Researcher: This site mixes greasy helix surfaces with charged side chains and an aromatic loop residue, so a binder must cover hydrocarbon without stranding charges. The target is a bacterial transcriptional activator domain-containing protein.

Target sequence: MTRALEKGRVLLDSLPYPERPDNHFVVDPDKFDFYAMDCYRLIGDDSLAEMHATEIIRKTTAPDGTSQSPMRTAEATLTLAVVEARRGDLDQSLVYADQALAIDRRSRPSLLLIGTELDGELRQRYPRDSLATEFRQSLVAATA

Starting 64-residue minibinder: MNDKRVKKIADKLDQIEKFFEDAKDPEGVKMVKDAKKHPDDARKLAFAFIIVLLYADDFIEKNS

Predicted starting complex, target first:
């Protein structure tokens, strides 16, 4: 854990600030993790996507296991489902998918976007698995 | 090679560049142009894109 945070700090220290002396713009570490998760998932860097998604879940999950930011926790969990689907672990992917949809039961544009990405990955990689192809029905039901 | 996904980032950067042009923020425009200088390195492009998104988010919040 500490070494992952040190790597993140080194990355943040190397960031170009547009006018650092005037303090007009400061990187928000929480927003950084969120946007990094989305961007690395988009380009297929599953290791970095996983790292940032895991950090978001850690930061947003209270010691009793409840989420203090359900939308961000659900989006990060669904990102882990995408990573596991790409990695070949369908069972773990569907576990994360179920967890994500249980956390946030409201229709959200961003959650639906990631869910549609997952559906695409599942249909491409596991076209003959009924549990994988039935995910679309779960997504529609959860966001209806 | 994941050219379609890299193209999605480039297309979004073009949209953000136009946003900053319309908003008359030359620093935002420069940041987007700098992000586009390394299109053949997906990790550098993604990292630069993340910084552009953070800057745009902060800009929109301060001007809302």
């Amino acid at each position: 854990m500490t070494r992952a945070l040190e790597k993140g700090r080194v990355l943040l220290d190397s960031l170009p600030y547009p006018e650092r002396p005037d303090n007009h713009f400061v990187v928000d570490p929480d927003k950084f993790d969120f946007y990094a998760m989305d961007c690395y998932r988009l380009i297929g860097d599953d290791s970095l996507a996983e790292m940032h998604a895991t950090e978001i879940i850690r930061k947003t999950t209270a010691p009793d296991g409840t989420s203090q930011s359900p939308m961000r926790t659900a989006e990060a969990t669904l990102t882990l489902a995408v990573v596991e689907a790409r990695r070949g672990d369908l069972d773990q992917s569907l576990v994360y998918a179920d967890q994500a949809l249980a956390i946030d039961r409201r229709s959200r544009p961003s959650l639906l976007l990631i869910g549609t990405e997952l559906d695409g990955e599942l249909r491409q990689r596991y076209p003959r698995d009924s549990l994988a192809t039935e995910f679309r029905q779960s997504l529609v039901a959860a966001t209806a | 090679m994941n050219d379609k996904r890299v193209k999605k980032i480039a297309d979004k950067l073009d949209q953000i560049e136009k946003f900053f042009e319309d908003a008359k923020d030359p620093e935002g425009v420069k940041m987007v142009k700098d992000a586009k200088k390394h299109p053949d390195d997906a990790r550098k492009l993604a990292f630069a894109f993340i910084i552009v998104l953070l800057y745009a988010d902060d800009f929109i919040e301060k001007n809302s």

How do they meet?

Modeller: Every structure and binding effect here is computed, so however believable, none is a measurement. The binder's third helix lies against target Phe25, Phe32, Tyr35, Cys39 and Tyr40, with salt bridges to target Lys31 and Asp45. Its first helix covers target Leu42 and Ile43. Each mutant is compared with the parent, the best design so far.

Researcher: What does A46V+F47M do?

Modeller: It underperforms in silico. In the parent, binder Ala46 rests against target Tyr40 and binder Phe47 against target Phe32. The mutant has no reliable placement, so crowding by valine or loss of the ring are only possible causes.

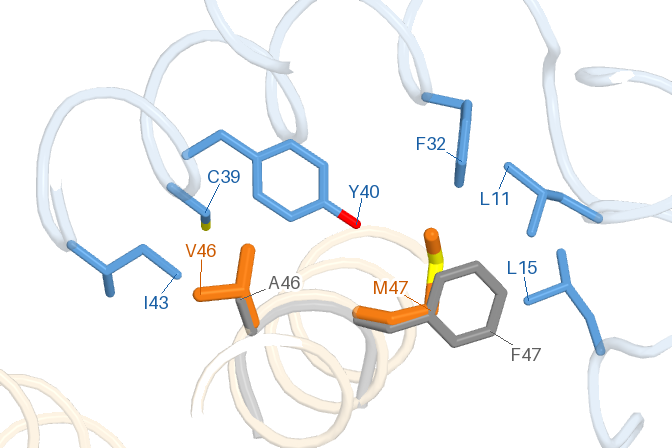
A46V+F47M near target Phe32 and Tyr40, with old side chains gray, new ones orange and target residues blue. These views use one predicted model apiece and draw its polar contacts as dashes; the discussion ignores those that don't recur across predictions.

Researcher: And I51V+L53W?

Modeller: The calculation disfavors it. Binder Ile51 only grazes target Phe25, while binder Leu53 lies on target Tyr35. Tryptophan may be too bulky there, but no dependable pose emerges to show it.

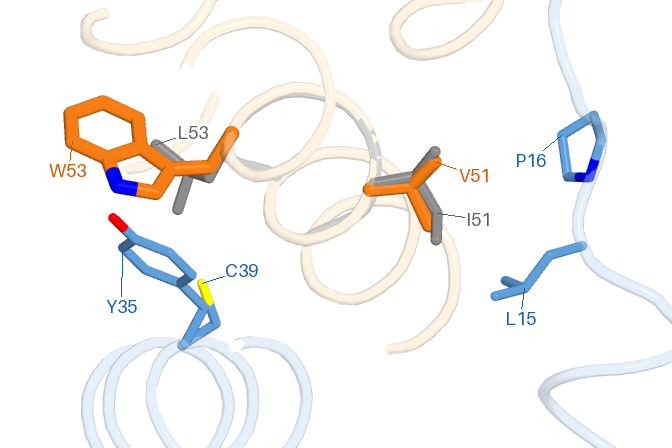
I51V+L53W with target Leu15, Pro16, Tyr35 and Cys39.

Researcher: What about L53I alone?

Modeller: That underperforms too, leaving the docking uncertain. Isoleucine is as large and greasy as leucine but branches nearer the backbone, which suggests that shape matters against target Tyr35.

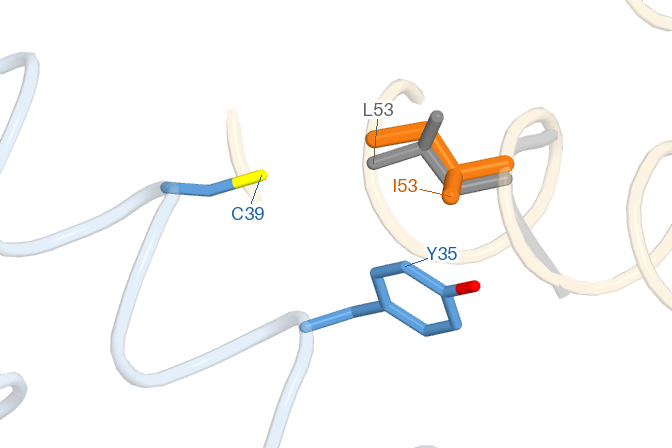
L53I beside target Tyr35 and Cys39.

Researcher: How does A42L+D58P fare?

Modeller: It is disfavored, with no settled pose. Binder Ala42 brushes target Ile43 in the parent, and binder Asp58 meets target Phe25. Proline late in a helix removes a backbone hydrogen bond, though the larger leucine could also be responsible.

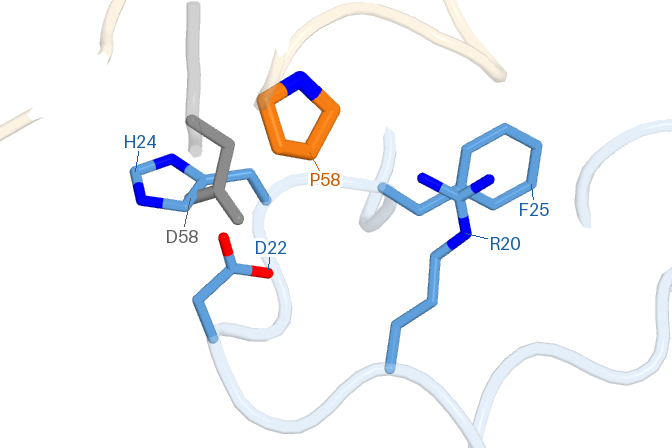
D58P near target Arg20, Asp22, His24 and Phe25.

Researcher: And L53V?

Modeller: It underperforms in silico and cannot be placed with confidence. Valine is shorter than leucine and less suited to helices, so it may cover target Tyr35 poorly.

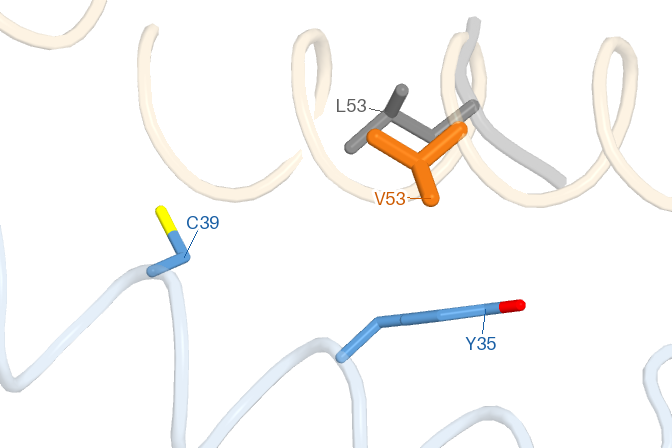
L53V beside target Tyr35 and Cys39.

Researcher: What happens with Y55R?

Modeller: The calculation prefers the parent, whose Tyr55 lies against target Phe25. The mutant's arrangement is unresolved, but a flexible cation plausibly replaces that ring contact badly.

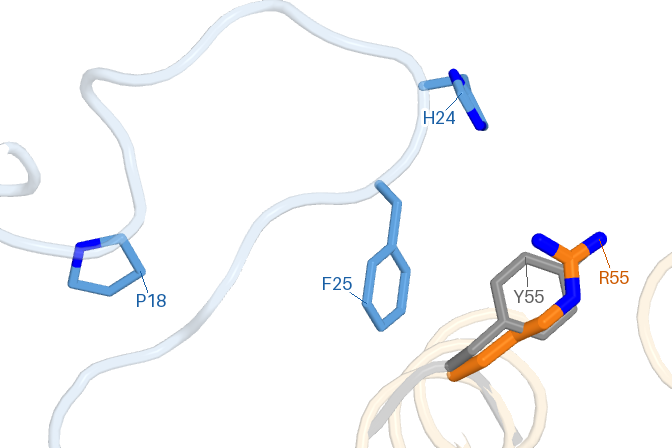
Y55R with target Pro18, His24 and Phe25.

Researcher: And L53A+D57E?

Modeller: This pair is disfavored, without a trustworthy pose. Both original residues touch target Tyr35, and binder Asp57 forms a salt bridge with target Lys31. Alanine removes packing surface, while glutamate carries the same charge farther out; either might hurt.

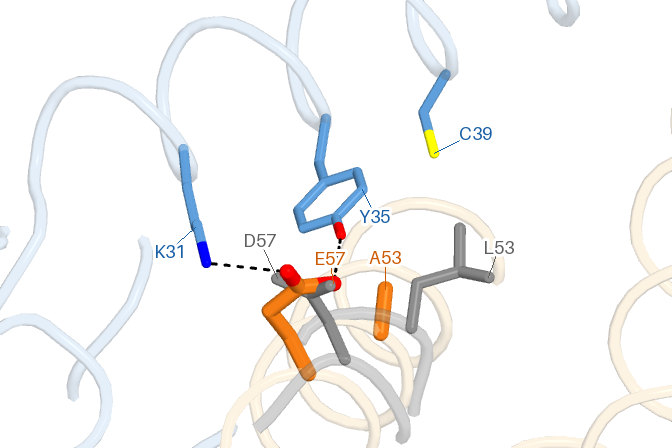
L53A+D57E near target Lys31, Tyr35 and Cys39.

Researcher: What does F47I give?

Modeller: A mutant that underperforms in silico and docks ambiguously. Isoleucine keeps the position hydrophobic, so target Phe32 may prefer a flat ring as its neighbor.

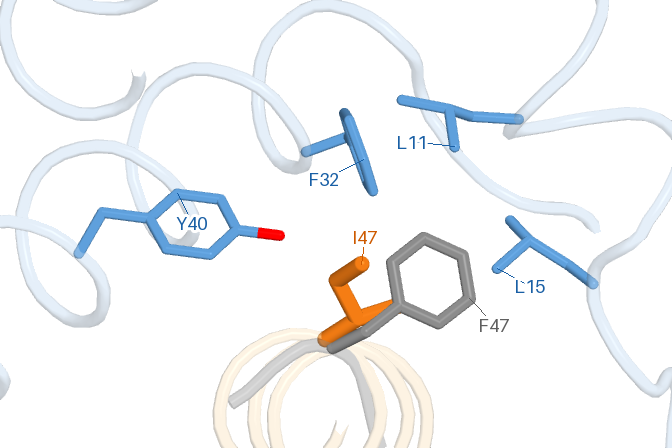
F47I with target Leu11, Leu15, Phe32 and Tyr40.

Researcher: How about L54S?

Modeller: It is disfavored. Binder Leu54 nestles among target Phe25, Lys31, Phe32 and Tyr35. Small, polar serine would probably leave that hollow unfilled, though the mutant yields no reliable structure of the complex.

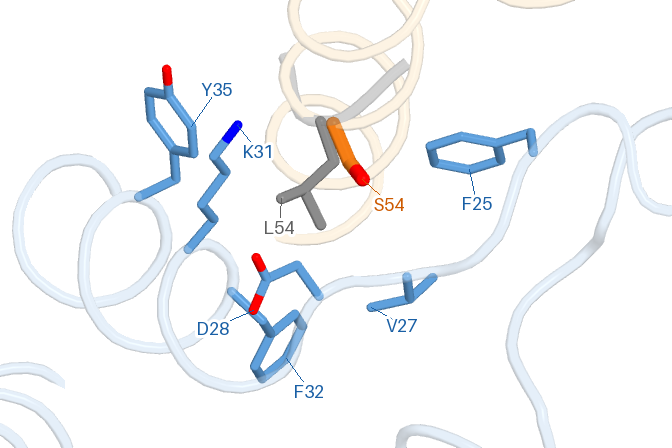
L54S amid target Phe25, Lys31, Phe32 and Tyr35.

Researcher: And F49L+I50T?

Modeller: It outperforms the parent in silico, and both swaps carry forward. Binder Leu49 keeps the contact with target Cys39. Binder Thr50 retains target Phe32, Tyr35 and Ala36 but gives up Cys39 and Tyr40. The binder shifts, its Glu27 forming a salt bridge with target Arg20 and its Ile51 reaching target Leu12. Smaller side chains may let the helix settle differently, but neither swap can be credited alone.

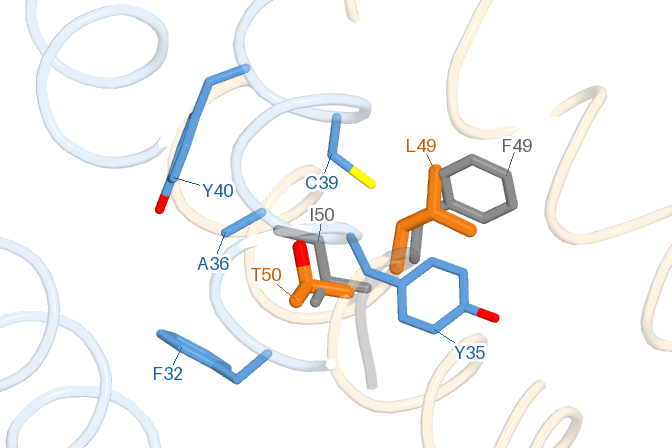
F49L+I50T against target Phe32, Tyr35, Ala36, Cys39 and Tyr40.

Researcher: What about I9V+I60L?

Modeller: The calculation favors it, making it the new parent. Binder Ile9 rested on target Ile43, whereas valine only skims target Leu42 and Ile43. Binder position 60, previously without a lasting partner, now meets target Gly8, whose lack of a side chain leaves room for leucine. That may offset what disappears as the pose moves: the bridge to target Arg20 and a contact between binder Phe47 and target Leu11.

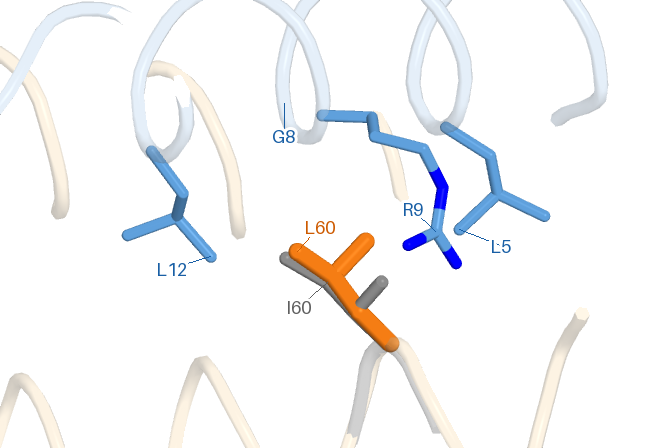
I60L near target Leu5, Gly8, Arg9 and Leu12.

Researcher: And K12I+A56L?

Modeller: It outperforms in silico, and both swaps stay. Their own contacts don't explain why: binder position 12 still just grazes target Leu42, and position 56 has no consistent partner. Elsewhere, binder Arg5 gains contact with target Gly44 and a salt bridge to target Glu121, while approaching the like charge of target Arg86.

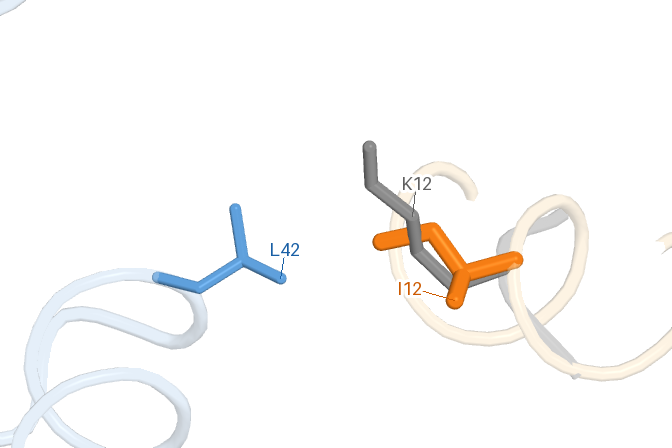
K12I beside target Leu42.

Researcher: How does N2M+L49E do?

Modeller: It underperforms badly, with no credible pose. Binder Asn2 hardly reaches target Ile43, but binder Leu49 covers target Cys39. Burying a carboxylate there would be costly, making glutamate the likelier, though unproven, cause.

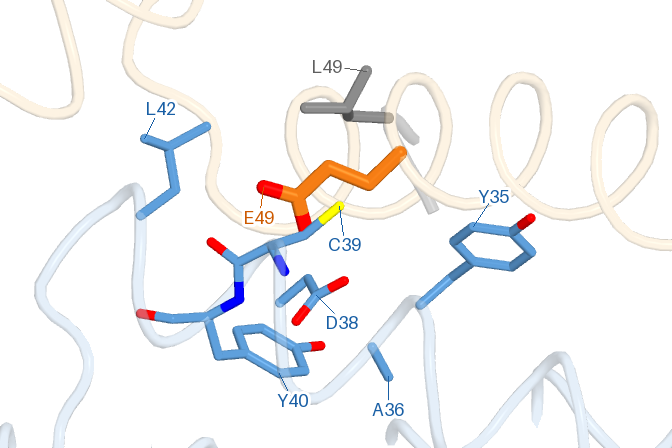
L49E near target Tyr35, Asp38, Cys39 and Leu42.

Researcher: And L45Q+F47R?

Modeller: The calculation strongly disfavors it. The parent's Phe47 touches target Gly8 and Phe32, and its Leu45 brushes target Ile43. Neither replacement holds a contact, and binder Val9 loses its packing against target Ile43. These polar side chains seem to abandon a greasy surface with nothing in return.

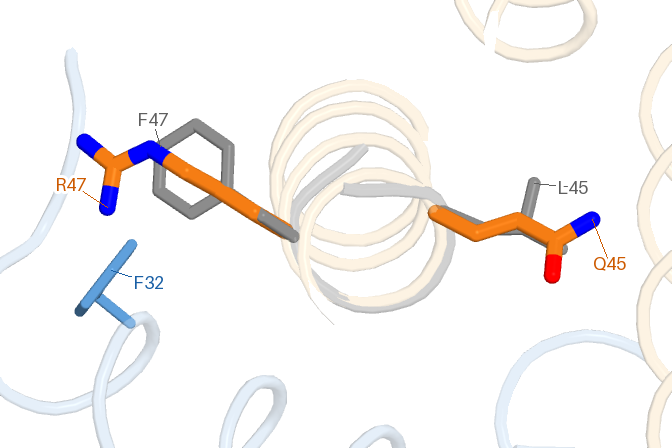
L45Q+F47R with target Phe32.

Researcher: What about L49V+Y55F?

Modeller: It underperforms by a wide margin. Binder Leu49 and Tyr55 contact target Cys39 and Phe25 respectively, and the mutant has no dependable placement. Valine's shorter reach or the missing hydroxyl might matter, but the contacts don't explain so large a drop.

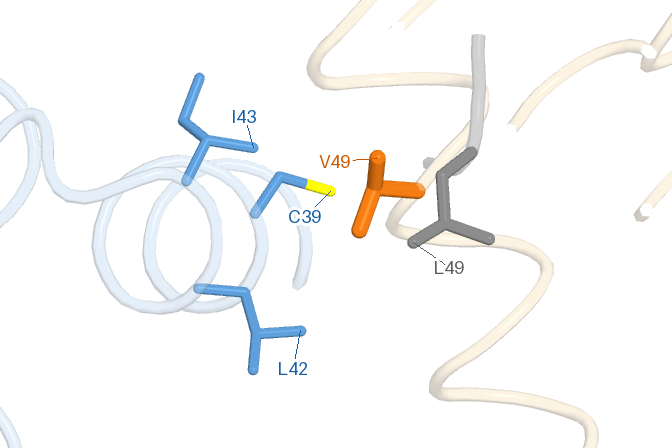
L49V near target Cys39, Leu42 and Ile43.

Researcher: And A42Y+D58Y?

Modeller: It is heavily disfavored, despite added contacts. Binder Tyr42 presses on target Ile43 and Asp45. Binder Tyr58 keeps target Phe25, adds Asn23 and His24, and hydrogen-bonds to that asparagine's backbone. However, the pose shifts and binder Lys62 loses its hydrogen bond to the backbone of target His24. The bulky rings may displace the binder from a better fit.

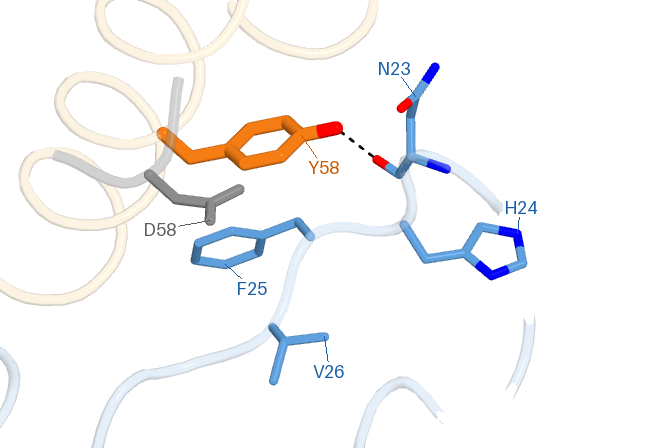
D58Y beside target Asn23, His24, Phe25 and Val26.

Researcher: What does A42P do?

Modeller: It outperforms in silico and is kept. Where alanine only brushed target Ile43, proline sits against it. This position is near the start of the third helix, where proline is usually tolerated, so its compact ring may add packing at little cost.

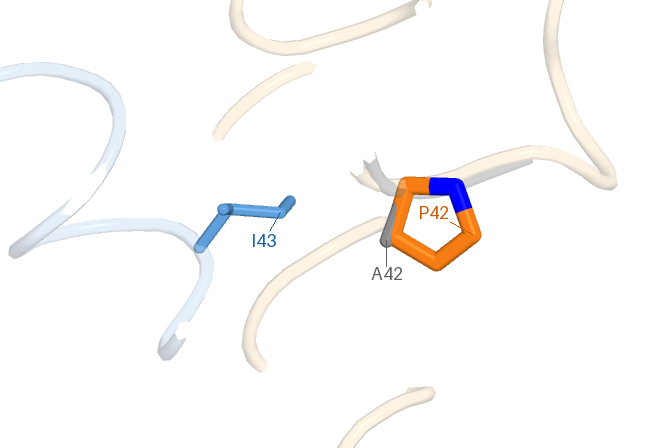
A42P beside target Ile43.

Researcher: And Q15E+F47H?

Modeller: It comes out about level, so the parent stays. Binder position 15 loses its contact with target Leu5, but histidine keeps target Phe32, which binder Ile51 now also touches. Binder Arg5 no longer sits near target Arg125. This fits a preference for a ring at binder position 47, although opposing effects could be cancelling.

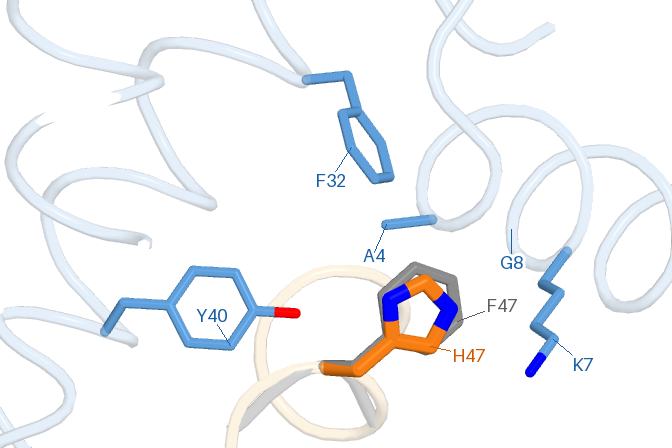
F47H with target Gly8, Phe32 and Tyr40.

Researcher: How about V9M+I12K?

Modeller: It underperforms sharply. Binder Met9 keeps target Leu42 and Ile43 and adds Cys39, while the restored Lys12 loses isoleucine's light touch on target Leu42. The binder moves, taking its Lys8 off target Leu42 and its Arg5 away from target Arg125. Methionine may wedge the first helix aside, but the swaps aren't separated.

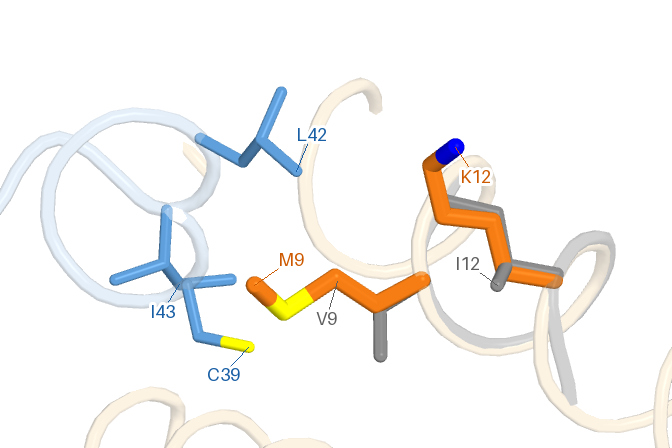
V9M+I12K near target Cys39, Leu42 and Ile43.

Researcher: Which design is best overall?

Modeller: The one carrying I9V+K12I+A42P+F49L+I50T+A56L+I60L, which far outperforms the start in silico and has a confidently predicted interface.

Its sequence: MNDKRVKKVADILDQIEKFFEDAKDPEGVKMVKDAKKHPDDPRKLAFALTIVLLYLDDFLEKNS

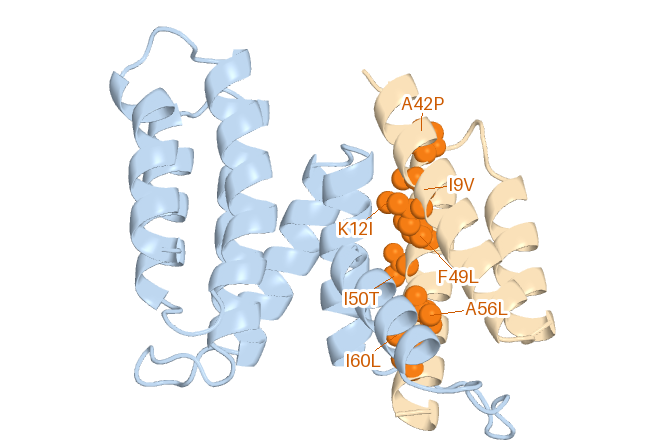
The final complex, with the target pale blue, the binder pale orange and side chains that differ from the start as orange spheres.

Researcher: So what does this target want from a binder?

Modeller: The predictions favor a largely hydrophobic third helix: leucines at binder positions 53 and 54 against target Tyr35, a flat ring at 47 against target Phe32, and tyrosine at 55 against target Phe25. They also favor binder Leu49 and Thr50 as a pair, and compact Pro42 against target Ile43.

Around that core, the modelled binder pairs Asp57 and Glu61 with target Lys31, its Arg43 with target Asp45, and its Arg5 with target Glu121. In the final complex, binder Val9 covers target Leu42 and Ile43, while binder Leu56 and Leu60 reach target Ala4 and Lys7.

The calculation disfavors branching near the backbone at binder positions 47 and 53, serine at 54 and arginine at 55. With less certainty, since those swaps come in pairs, it also argues against charge at 47 or 49 and large side chains at 42, even when the bulk adds contacts.